# Shaping a nanobody against ClpS

The target is ClpS from Umboniibacter, the adapter protein of the ATP-dependent Clp protease. The site is a largely helical surface that mixes hydrophobic side chains with charged and polar ones.

Target sequence: MSDELIHFDGSTATLADKPALKKPPMYQVVMHNDDYTPMDFVVDVLMQIFFLDEAAATSVMMAVHQKGKGVAGIYPKDIAETKTMIVNQVAQEHEHPLKCDCEALPDDE

Starting nanobody: QVQLVESGGGLVQAGGSLRLSCAASGFTFPIIFAAWYRQAPGKEREWVAAILVESGSTKYADSVKGRFTISRDNAKNTVYLQMNSLKPEDTAVYYCYVNSKGDYWGQGTQVTVSA

Here is the predicted structure of the unmutated complex.
Amino acid sequence: MSDELIHFDGSTATLADKPALKKPPMYQVVMHNDDYTPMDFVVDVLMQIFFLDEAAATSVMMAVHQKGKGVAGIYPKDIAETKTMIVNQVAQEHEHPLKCDCEALPDDE
Amino acid sequence: QVQLVESGGGLVQAGGSLRLSCAASGFTFPIIFAAWYRQAPGKEREWVAAILVESGSTKYADSVKGRFTISRDNAKNTVYLQMNSLKPEDTAVYYCYVNSKGDYWGQGTQVTVSA
């Protein structure tokens, strides 16, 4: 009797309780430039919320300054929206105008 | 080995309370922030609550404000969701998410609220 199971990642899987997997749509969290939010605050947010090291966080902060926006990270929709909301709330609590939003990646499947 | 273990789910009558726990073990780096998500049958997973672990700053979805409270115990690497005044529409699988040098998800715990 031949096996009819489809393997992904090199292990046996069953379909009994779950629909077939699709790659979830990915979203990038975009941080926008303003003239008032301190550089150290932006770097701290990128390190703490997006888990960038200091060099990477500084590079994103520089991209925000030079290009008007920078990508803080790429996540499935629910995570991207959550990180966006947390950044915007934390910035408001510290009286900074820093804003993020998130947007779907084009055909990066 | 890194593990996230959710507990505290179950069957409860409307108006009741449950407390979910998400115990993190095997992490070598601090948990930076944590969140709870939920997914009802046939619906997309939705965010419920989040906490910045170091500062304690919290945020909630509008549908749960005033009823749910997220908290943490940093000494135990555990995050909690206190759910009060539960409604049938709160029925879902609840997932713990943490950020600790990566994005980590628990396997989920079922919460069922009967009328």
């Amino acid at each position: 009797m031949s096996d009819e199971l489809i393997h992904f990642d090199g292990s046996t899987a069953t379909l009994a309780d779950k629909p077939a997997l699709k790659k979830p749509p990915m979203y990038q969290v975009v941080m926008h430039n303003d003239d008032y939010t301190p550089m150290d605050f932006v770097v701290d947010v990128l390190m703490q919320i997006f888990f960038l090291d200091e060099a990477a966080a500084t590079s994103v902060m520089m991209a925000v300054h030079q290009k008007g926006k920078g990508v803080a990270g790429i996540y499935p929709k629910d995570i991207a929206e959550t990180k966006t909301m947390i950044v915007n709330q934390v910035a408001q609590e510290h009286e900074h105008p820093l804003k993020c939003d998130c947007e779907a990646l084009p055909d990066d499947e | 080995q890194v593990q996230l273990v959710e507990s505290g789910g179950g069957l409860v009558q409307a108006g009741g309370s449950l407390r979910l726990s998400c115990a993190a073990s095997g992490f070598t780096f601090p948990i930076i922030f944590a969140a709870w998500y939920r997914q009802a049958p046939g619906k997309e997973r939705e965010w419920v609550a989040a906490i910045l672990v170091e500062s304690g700053s919290t945020k909630y979805a509008d549908s749960v404000k005033g009823r749910f409270t997220i908290s943490r115990d940093n000494a135990k690497n555990t995050v909690y969701l206190q759910m009060n005044s539960l409604k049938p529409e709160d029925t879902a699988v609840y997932y713990c998410y943490v950020n600790s040098k990566g994005d980590y998800w628990g396997q989920g715990t079922q919460v069922t609220v009967s009328a």

Residues are numbered sequentially along each chain, not by an antibody scheme, and every replacement is in the nanobody. All structures and effects here are computed for a modelled interface, not measured. Each mutant is compared with the parent sequence, the best design up to that point.

## CDR3 and its neighbouring loops

What happens when Tyr97Gln and Asn99Tyr are combined in CDR3?

Prediction: The mutant is a poorer predicted binder. In the parent, Tyr97 only grazes the target's Ile79 and Lys83, while Asn99 rests against its Phe51. The mutant cannot be placed reliably, so its contacts are unknown and neither replacement can be singled out.

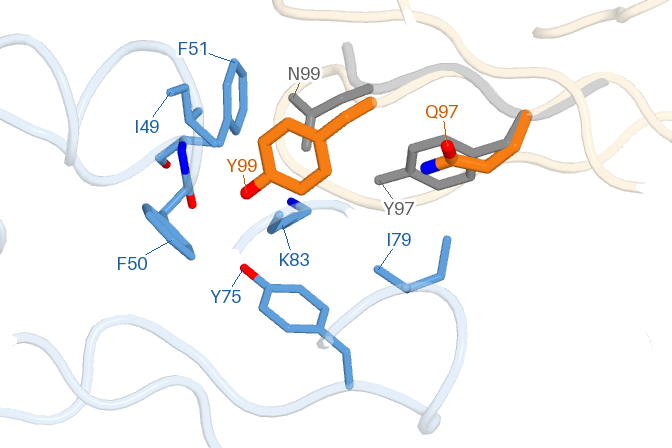
Asn99Tyr and Tyr97Gln on the parent's pose, with old side chains gray, new ones orange and target residues, including Phe51, Ile79 and Lys83, blue. Here and below, any dashes link polar atoms that lie close in one sampled model; the text follows the consensus of the predictions, so the two can differ.

How does Leu52Lys in CDR2 fare alongside Gly102Gln in CDR3?

Prediction: Predicted affinity is lower. Leu52 lies against the target's Val90, and Gly102 just brushes its Phe51. No dependable binding mode emerges for the mutant. A charge beside valine is a plausible cost, but the glutamine could also contribute.

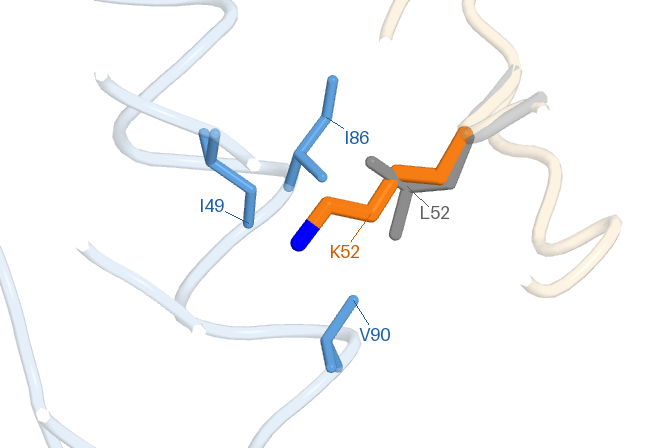
Leu52Lys on the parent's pose, with the target's Ile49, Ile86 and Val90.

What do Phe33Trp in CDR1, Leu52Met and Tyr97Trp do together?

Prediction: The calculation disfavors them. The parent's Phe33 and Leu52 cover the target's Ile86 and Val90. All the new side chains are largely hydrophobic, yet the docking becomes uncertain, which suggests that shape matters as well as nonpolar character.

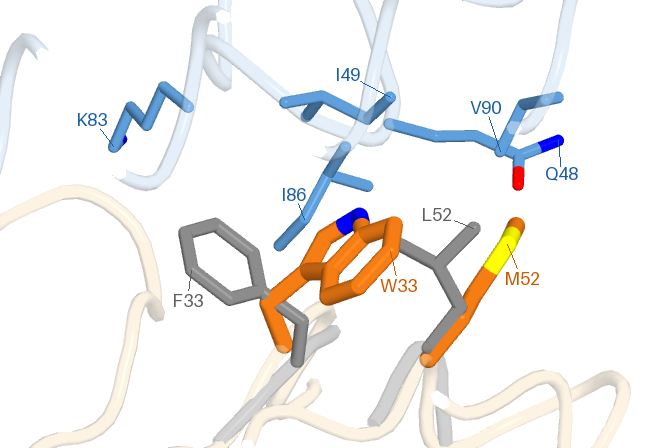
Phe33Trp and Leu52Met on the parent's pose, near the target's Ile86 and Val90.

What is the effect of Tyr97Lys alone?

Prediction: This mutant is expected to be a weaker binder. Tyr97 has little contact with the target's Ile79 and Lys83, yet without it the model finds no convincing complex. Lysine might be repelled by Lys83, or the ring might support the nanobody's own binding face.

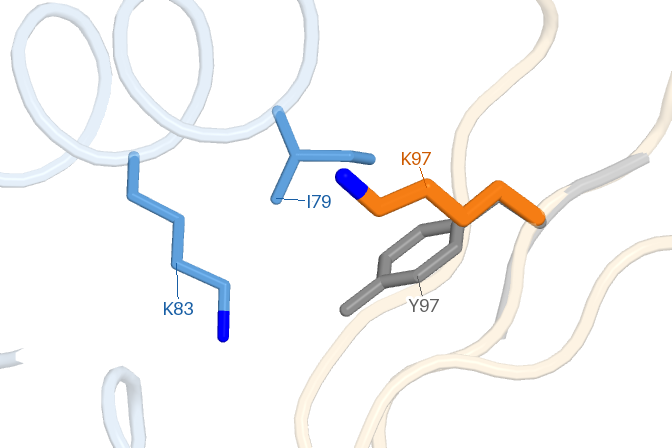
Tyr97Lys on the parent's pose, beside the target's Ile79 and Lys83.

And Phe33Leu alone?

Prediction: Predicted affinity falls. Phe33 packs against the target's Ile86, whereas the leucine mutant has no well-defined placement. Leucine is also hydrophobic, so the size or flat face of the ring probably matters.

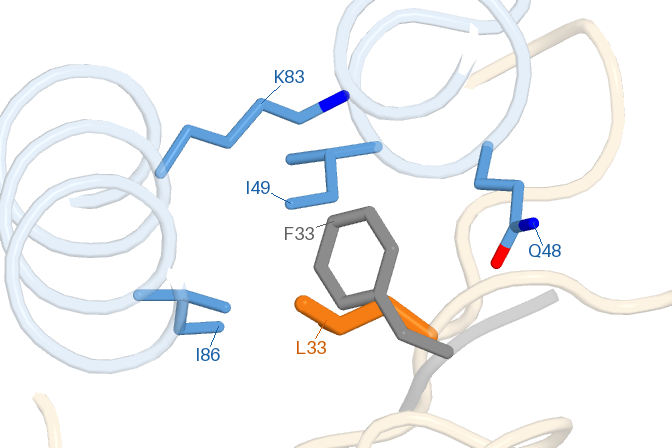
Phe33Leu on the parent's pose, with the target's Ile49, Lys83 and Ile86.

What follows from Tyr97His with Ser100Glu, both in CDR3?

Prediction: The pair is disfavored by the calculation. Tyr97 only skims the target and Ser100 has no lasting contact with it, so the contacts do not explain why the mutant's pose is unreliable. The starting design remains the parent sequence.

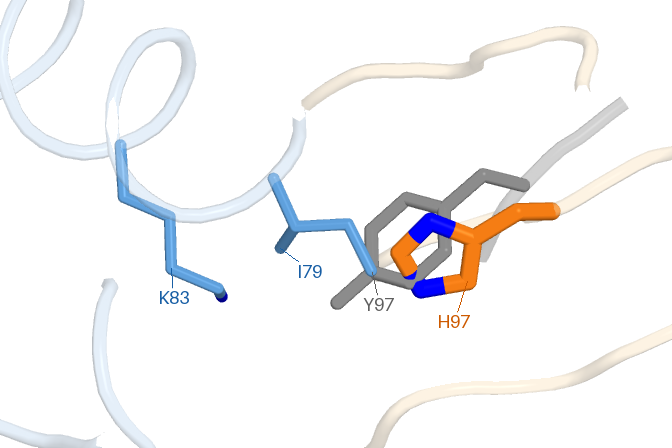
Tyr97His beside the target's Ile79 and Lys83.

## CDR2 and the tip of CDR3

How do Leu52Ile and Ser57Leu, both in CDR2, affect the design?

Prediction: The mutant is a better predicted binder and becomes the parent sequence. Where Leu52 met the target's Val90, Ile52 also reaches Ile86 and Gln89. Leu57 gives up serine's hydrogen bond to the target's Glu93 and instead lies against Gln89 and Glu93.

The pose shifts, bringing the nanobody's Ile32 onto the target's Ile49 and breaking the hydrogen bond from framework Tyr37 to the target's Asp78 backbone. Broader hydrophobic packing may outweigh the lost bonds, though the replacements are not tested separately here.

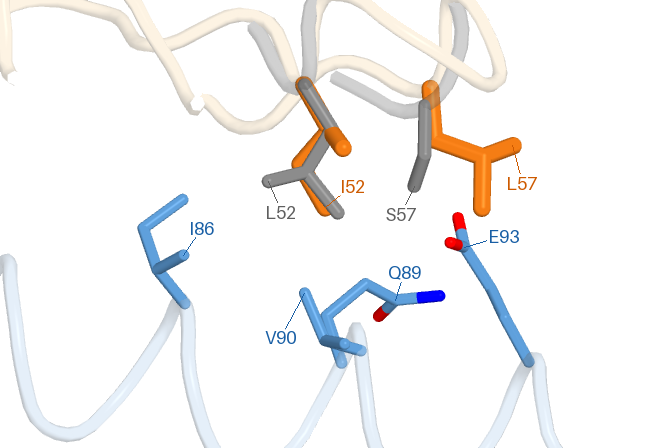
Leu52Ile and Ser57Leu, with the old binder laid onto the new pose, near the target's Ile86, Gln89, Val90 and Glu93.

What about Ala50Pro in CDR2 with Lys101Tyr in CDR3?

Prediction: Predicted affinity is higher, and both replacements are carried forward. Ala50 hardly reaches the target's Met85 and Ile86, whereas the proline ring sits against Ile86. Lys101 only grazes the target's Met47, Gln48 and Phe51, whereas tyrosine packs against Met47 and Gln48. The pose moves again, and framework Trp47 gains a hydrogen bond to the target's Glu81. Either ring, or both, may help by filling a loose spot.

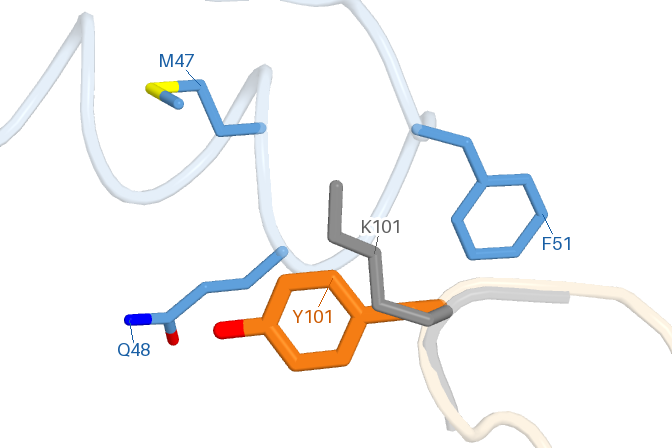
Lys101Tyr with the target's Met47, Gln48 and Phe51.

Where do Leu57Lys, Asn99Gln and Tyr101Phe lead?

Prediction: They give a far poorer predicted binder, with no credible docked arrangement. In the parent, Asn99 now hydrogen-bonds to the backbone of the target's Ile49, while Leu57 and Tyr101 supply packing. A backbone partner has little freedom to move, so the longer glutamine may miss it, but the other replacements could matter as much.

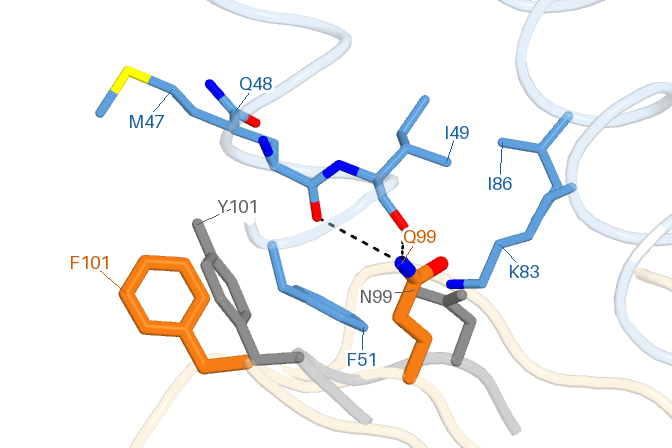
Asn99Gln and Tyr101Phe near the target's Met47, Gln48, Ile49 and Phe51.

What does Leu57Ser, a return to the starting residue, do?

Prediction: The calculation favors it, and serine is kept. Ser57 still touches the target's Gln89, and its hydroxyl restores the hydrogen bond to Glu93, where leucine only packed. That bond is a likely source of the gain. It also hints that the earlier CDR2 improvement owed more to Ile52 than to Leu57.

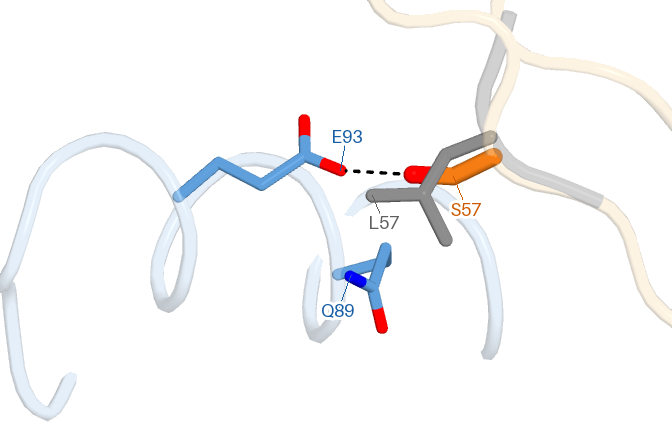
Leu57Ser with the target's Gln89 and Glu93.

## The loops facing the target's Ile49 and Glu93

How does the design respond to Ile32Asp in CDR1 with Tyr97Ile?

Prediction: It is expected to be a much weaker binder. Ile32 lies against the target's Gln48 and Ile49, and Tyr97 brushes its Lys83. The mutant's position on the target is unresolved. Burying a carboxylate against isoleucine would be costly, though losing Tyr97 may also count.

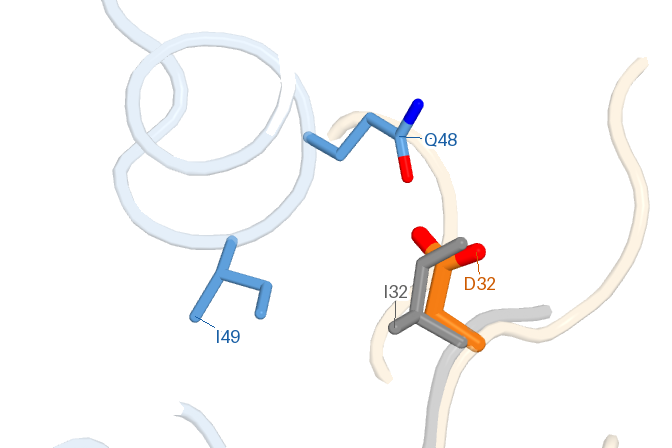
Ile32Asp on the parent's pose, beside the target's Gln48 and Ile49.

What comes of Ser55Pro in CDR2 with Asn99Asp and Tyr101Trp?

Prediction: Predicted affinity is far lower. Each original residue makes a hydrogen bond to the target: Ser55 to Glu93, Asn99 to the Ile49 backbone and Tyr101 to Gln48. Proline has no hydroxyl, aspartate lacks asparagine's donor group, and tryptophan holds its donor elsewhere. With no trustworthy model of the mutant, these remain possible causes.

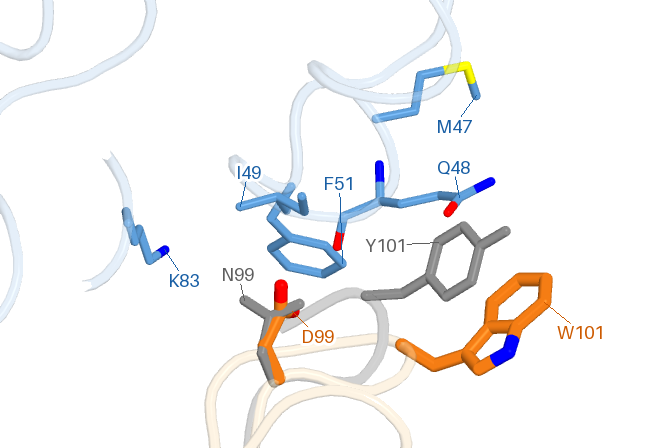
Asn99Asp and Tyr101Trp on the parent's pose, near the target's Gln48, Ile49 and Phe51.

What if Ser55Gly and Ser57His are joined by Gly102Asp?

Prediction: The calculation strongly disfavors this mutant and cannot settle on a pose for it. Both serines hydrogen-bond to the target's Glu93, so replacing them together may leave that carboxylate without partners. The new charge at position 102, near the target's Phe51, is another candidate.

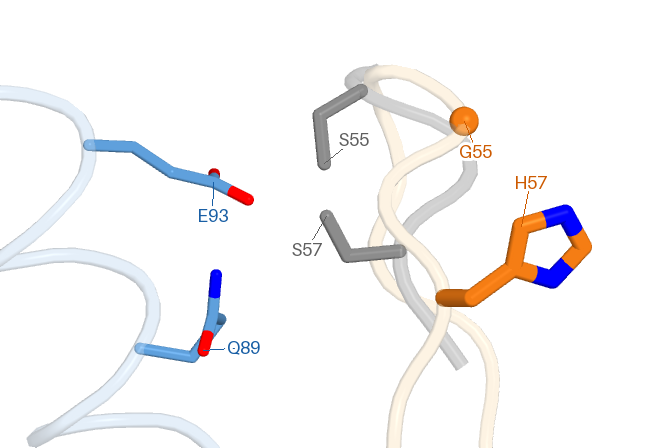
Ser57His and Ser55Gly on the parent's pose, with the target's Gln89 and Glu93.

How do Ile32Tyr, Asn99Tyr and Gly102Ala perform?

Prediction: The result is a much poorer predicted binder. Ile32 and Asn99 both meet the target's Ile49, through packing and a backbone hydrogen bond respectively, and Gly102 lies near its Phe51. Tyrosines at both positions may crowd this patch, but the modelled complex is too uncertain to show it.

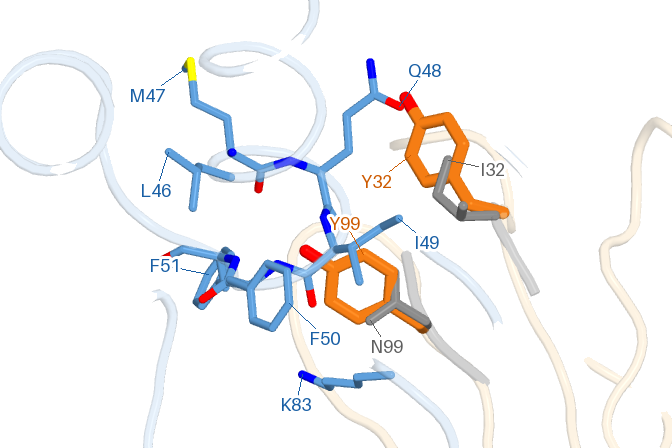
Asn99Tyr and Ile32Tyr on the parent's pose, near the target's Gln48, Ile49 and Phe51.

## Around the target's Ile86 and Phe51

What is the outcome of Phe33Trp, Ile52Leu and Asn99Leu?

Prediction: Predicted affinity goes down. Phe33 touches the target's Lys83 and Ile86, whereas Trp33 covers Thr82, Met85 and Ile86 and hydrogen-bonds to Gln89. Leu52 leaves the target's Ile86 and reaches Glu93. Leu99 trades the backbone hydrogen bond for packing against the target's Ile49, Phe51 and Ile86.

Elsewhere, Tyr97 gains the target's Thr82, but Ile32 loses Ile49, and framework Tyr37 and Trp47 lose their packing against Asp78. The new contacts apparently fail to make up for those displaced.

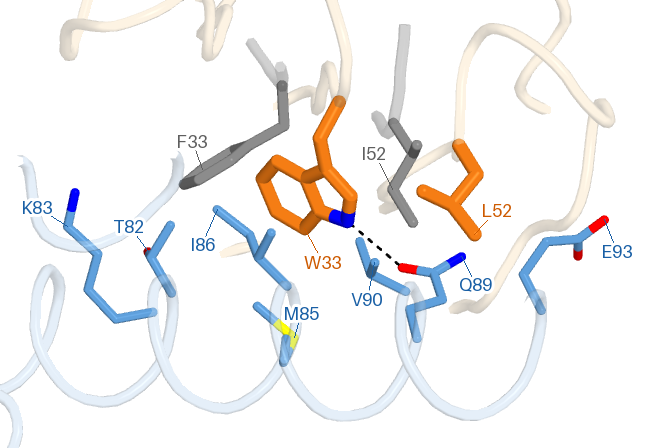
Phe33Trp and Ile52Leu near the target's Thr82, Met85, Ile86, Gln89 and Val90.

What does Tyr97Thr do by itself?

Prediction: The mutant is expected to bind far more weakly, and its placement is unreliable. Tyr97's faint contact with the target's Lys83 cannot explain this. Since neutral threonine loses as lysine did, a structural role for tyrosine fits better than charge repulsion alone.

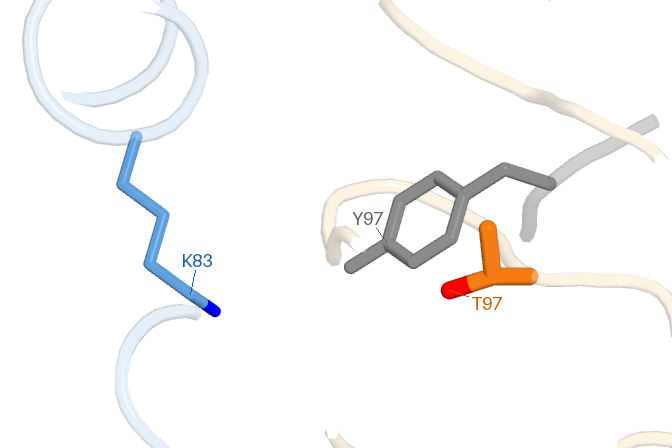
Tyr97Thr beside the target's Lys83.

How do Phe33Met and Tyr101Val compare with the parent sequence?

Prediction: They are heavily disfavored by the calculation, which yields no clear binding mode. Phe33 packs against the target's Lys83 and Ile86, and Tyr101 against its Met47, Gln48 and Phe51. Losing the ring at position 33 would echo Phe33Leu, but valine's share cannot be separated.

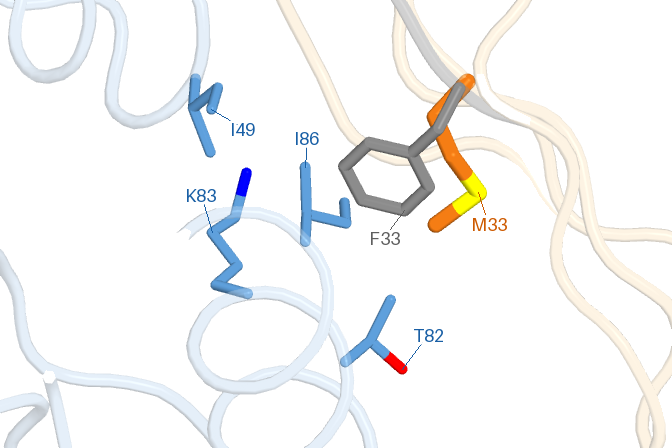
Phe33Met with the target's Ile49, Thr82, Lys83 and Ile86.

What happens with Asn99Arg alone?

Prediction: Predicted affinity drops sharply. Asn99 hydrogen-bonds to the target's Ile49 backbone, while the arginine mutant has no secure pose. Arginine can donate hydrogen bonds too, but it is long and charged. A short, neutral amide seems to fit here, in keeping with every other replacement tried at this position.

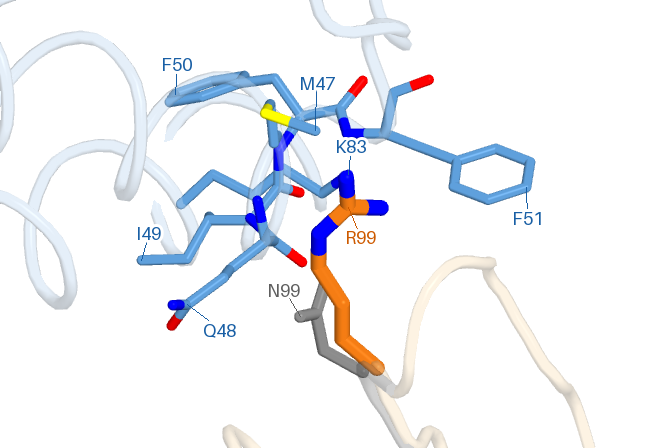
Asn99Arg on the parent's pose, near the target's Ile49, Phe51 and Lys83.

What do Ser57Phe, Tyr101Ile and Gly102Lys do together?

Prediction: The mutant is expected to be a stronger binder, and all three replacements are kept. Phe57 retains contact with the target's Gln89 but loses the hydrogen bond to Glu93. Ile101 gives up tyrosine's packing and its bond to the target's Gln48, and merely brushes Phe51, as does Lys102, like the glycine before it. Ile52 also loses the target's Val90. These contacts do not explain the gain, and no single replacement can be credited.

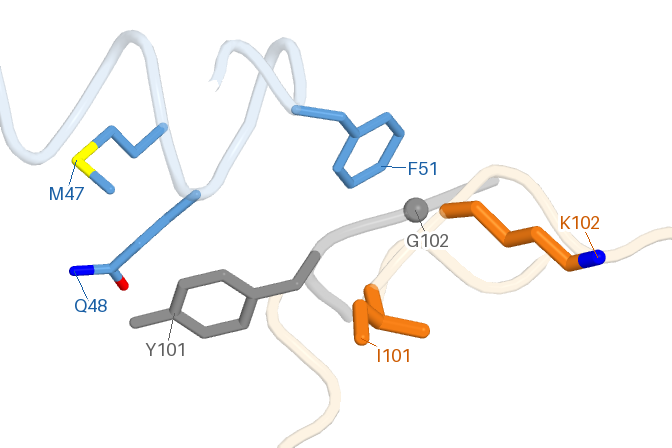
Tyr101Ile and Gly102Lys with the target's Met47, Gln48 and Phe51.

## The interface as a whole

That last mutant is the best overall, a far better predicted binder than the starting design, with a confidently modelled interface. It differs from the start by Ala50Pro, Leu52Ile, Ser57Phe, Lys101Ile and Gly102Lys.

Final nanobody: QVQLVESGGGLVQAGGSLRLSCAASGFTFPIIFAAWYRQAPGKEREWVAPIIVESGFTKYADSVKGRFTISRDNAKNTVYLQMNSLKPEDTAVYYCYVNSIKDYWGQGTQVTVSA

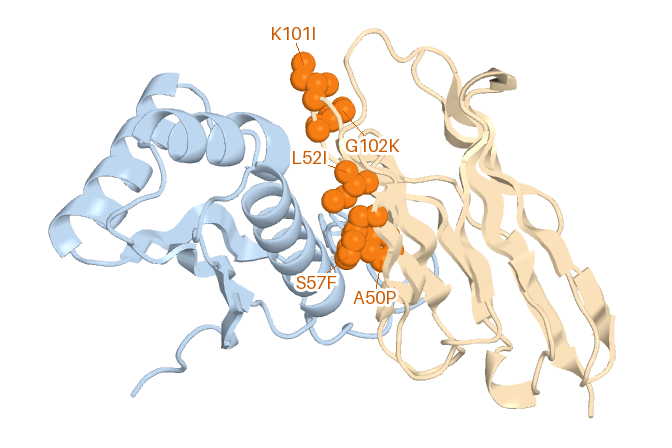
The final complex, with the target pale blue, the nanobody pale orange and side chains that differ from the start as orange spheres.

The predictions favor well-fitted hydrophobic cover for the target's Ile86, supplied by Phe33, Pro50 and Ile52, and for its Ile49, supplied by Ile32. They favor a short amide, Asn99, that bonds to the target's Ile49 backbone and rests against Phe51. Among the target's charged residues, Glu93 takes a hydrogen bond from Ser55, Lys83 pairs with Asp103, and Asp78 pairs with Arg45. The framework aromatics Tyr37, Trp47 and Trp105 cover the target's helix from Asp78 to Met85, with hydrogen bonds to Thr82 and Glu81, although they are never varied here.

Positions 57, 101 and 102 appear more adaptable, depending on the accompanying replacements. The clearest things to avoid are leucine at 33, arginine at 99, and lysine or threonine in place of Tyr97, which the predictions favor keeping despite its slight contact. Charges facing the target's Ile49 or Val90 also look unpromising, though that evidence comes only from combined replacements.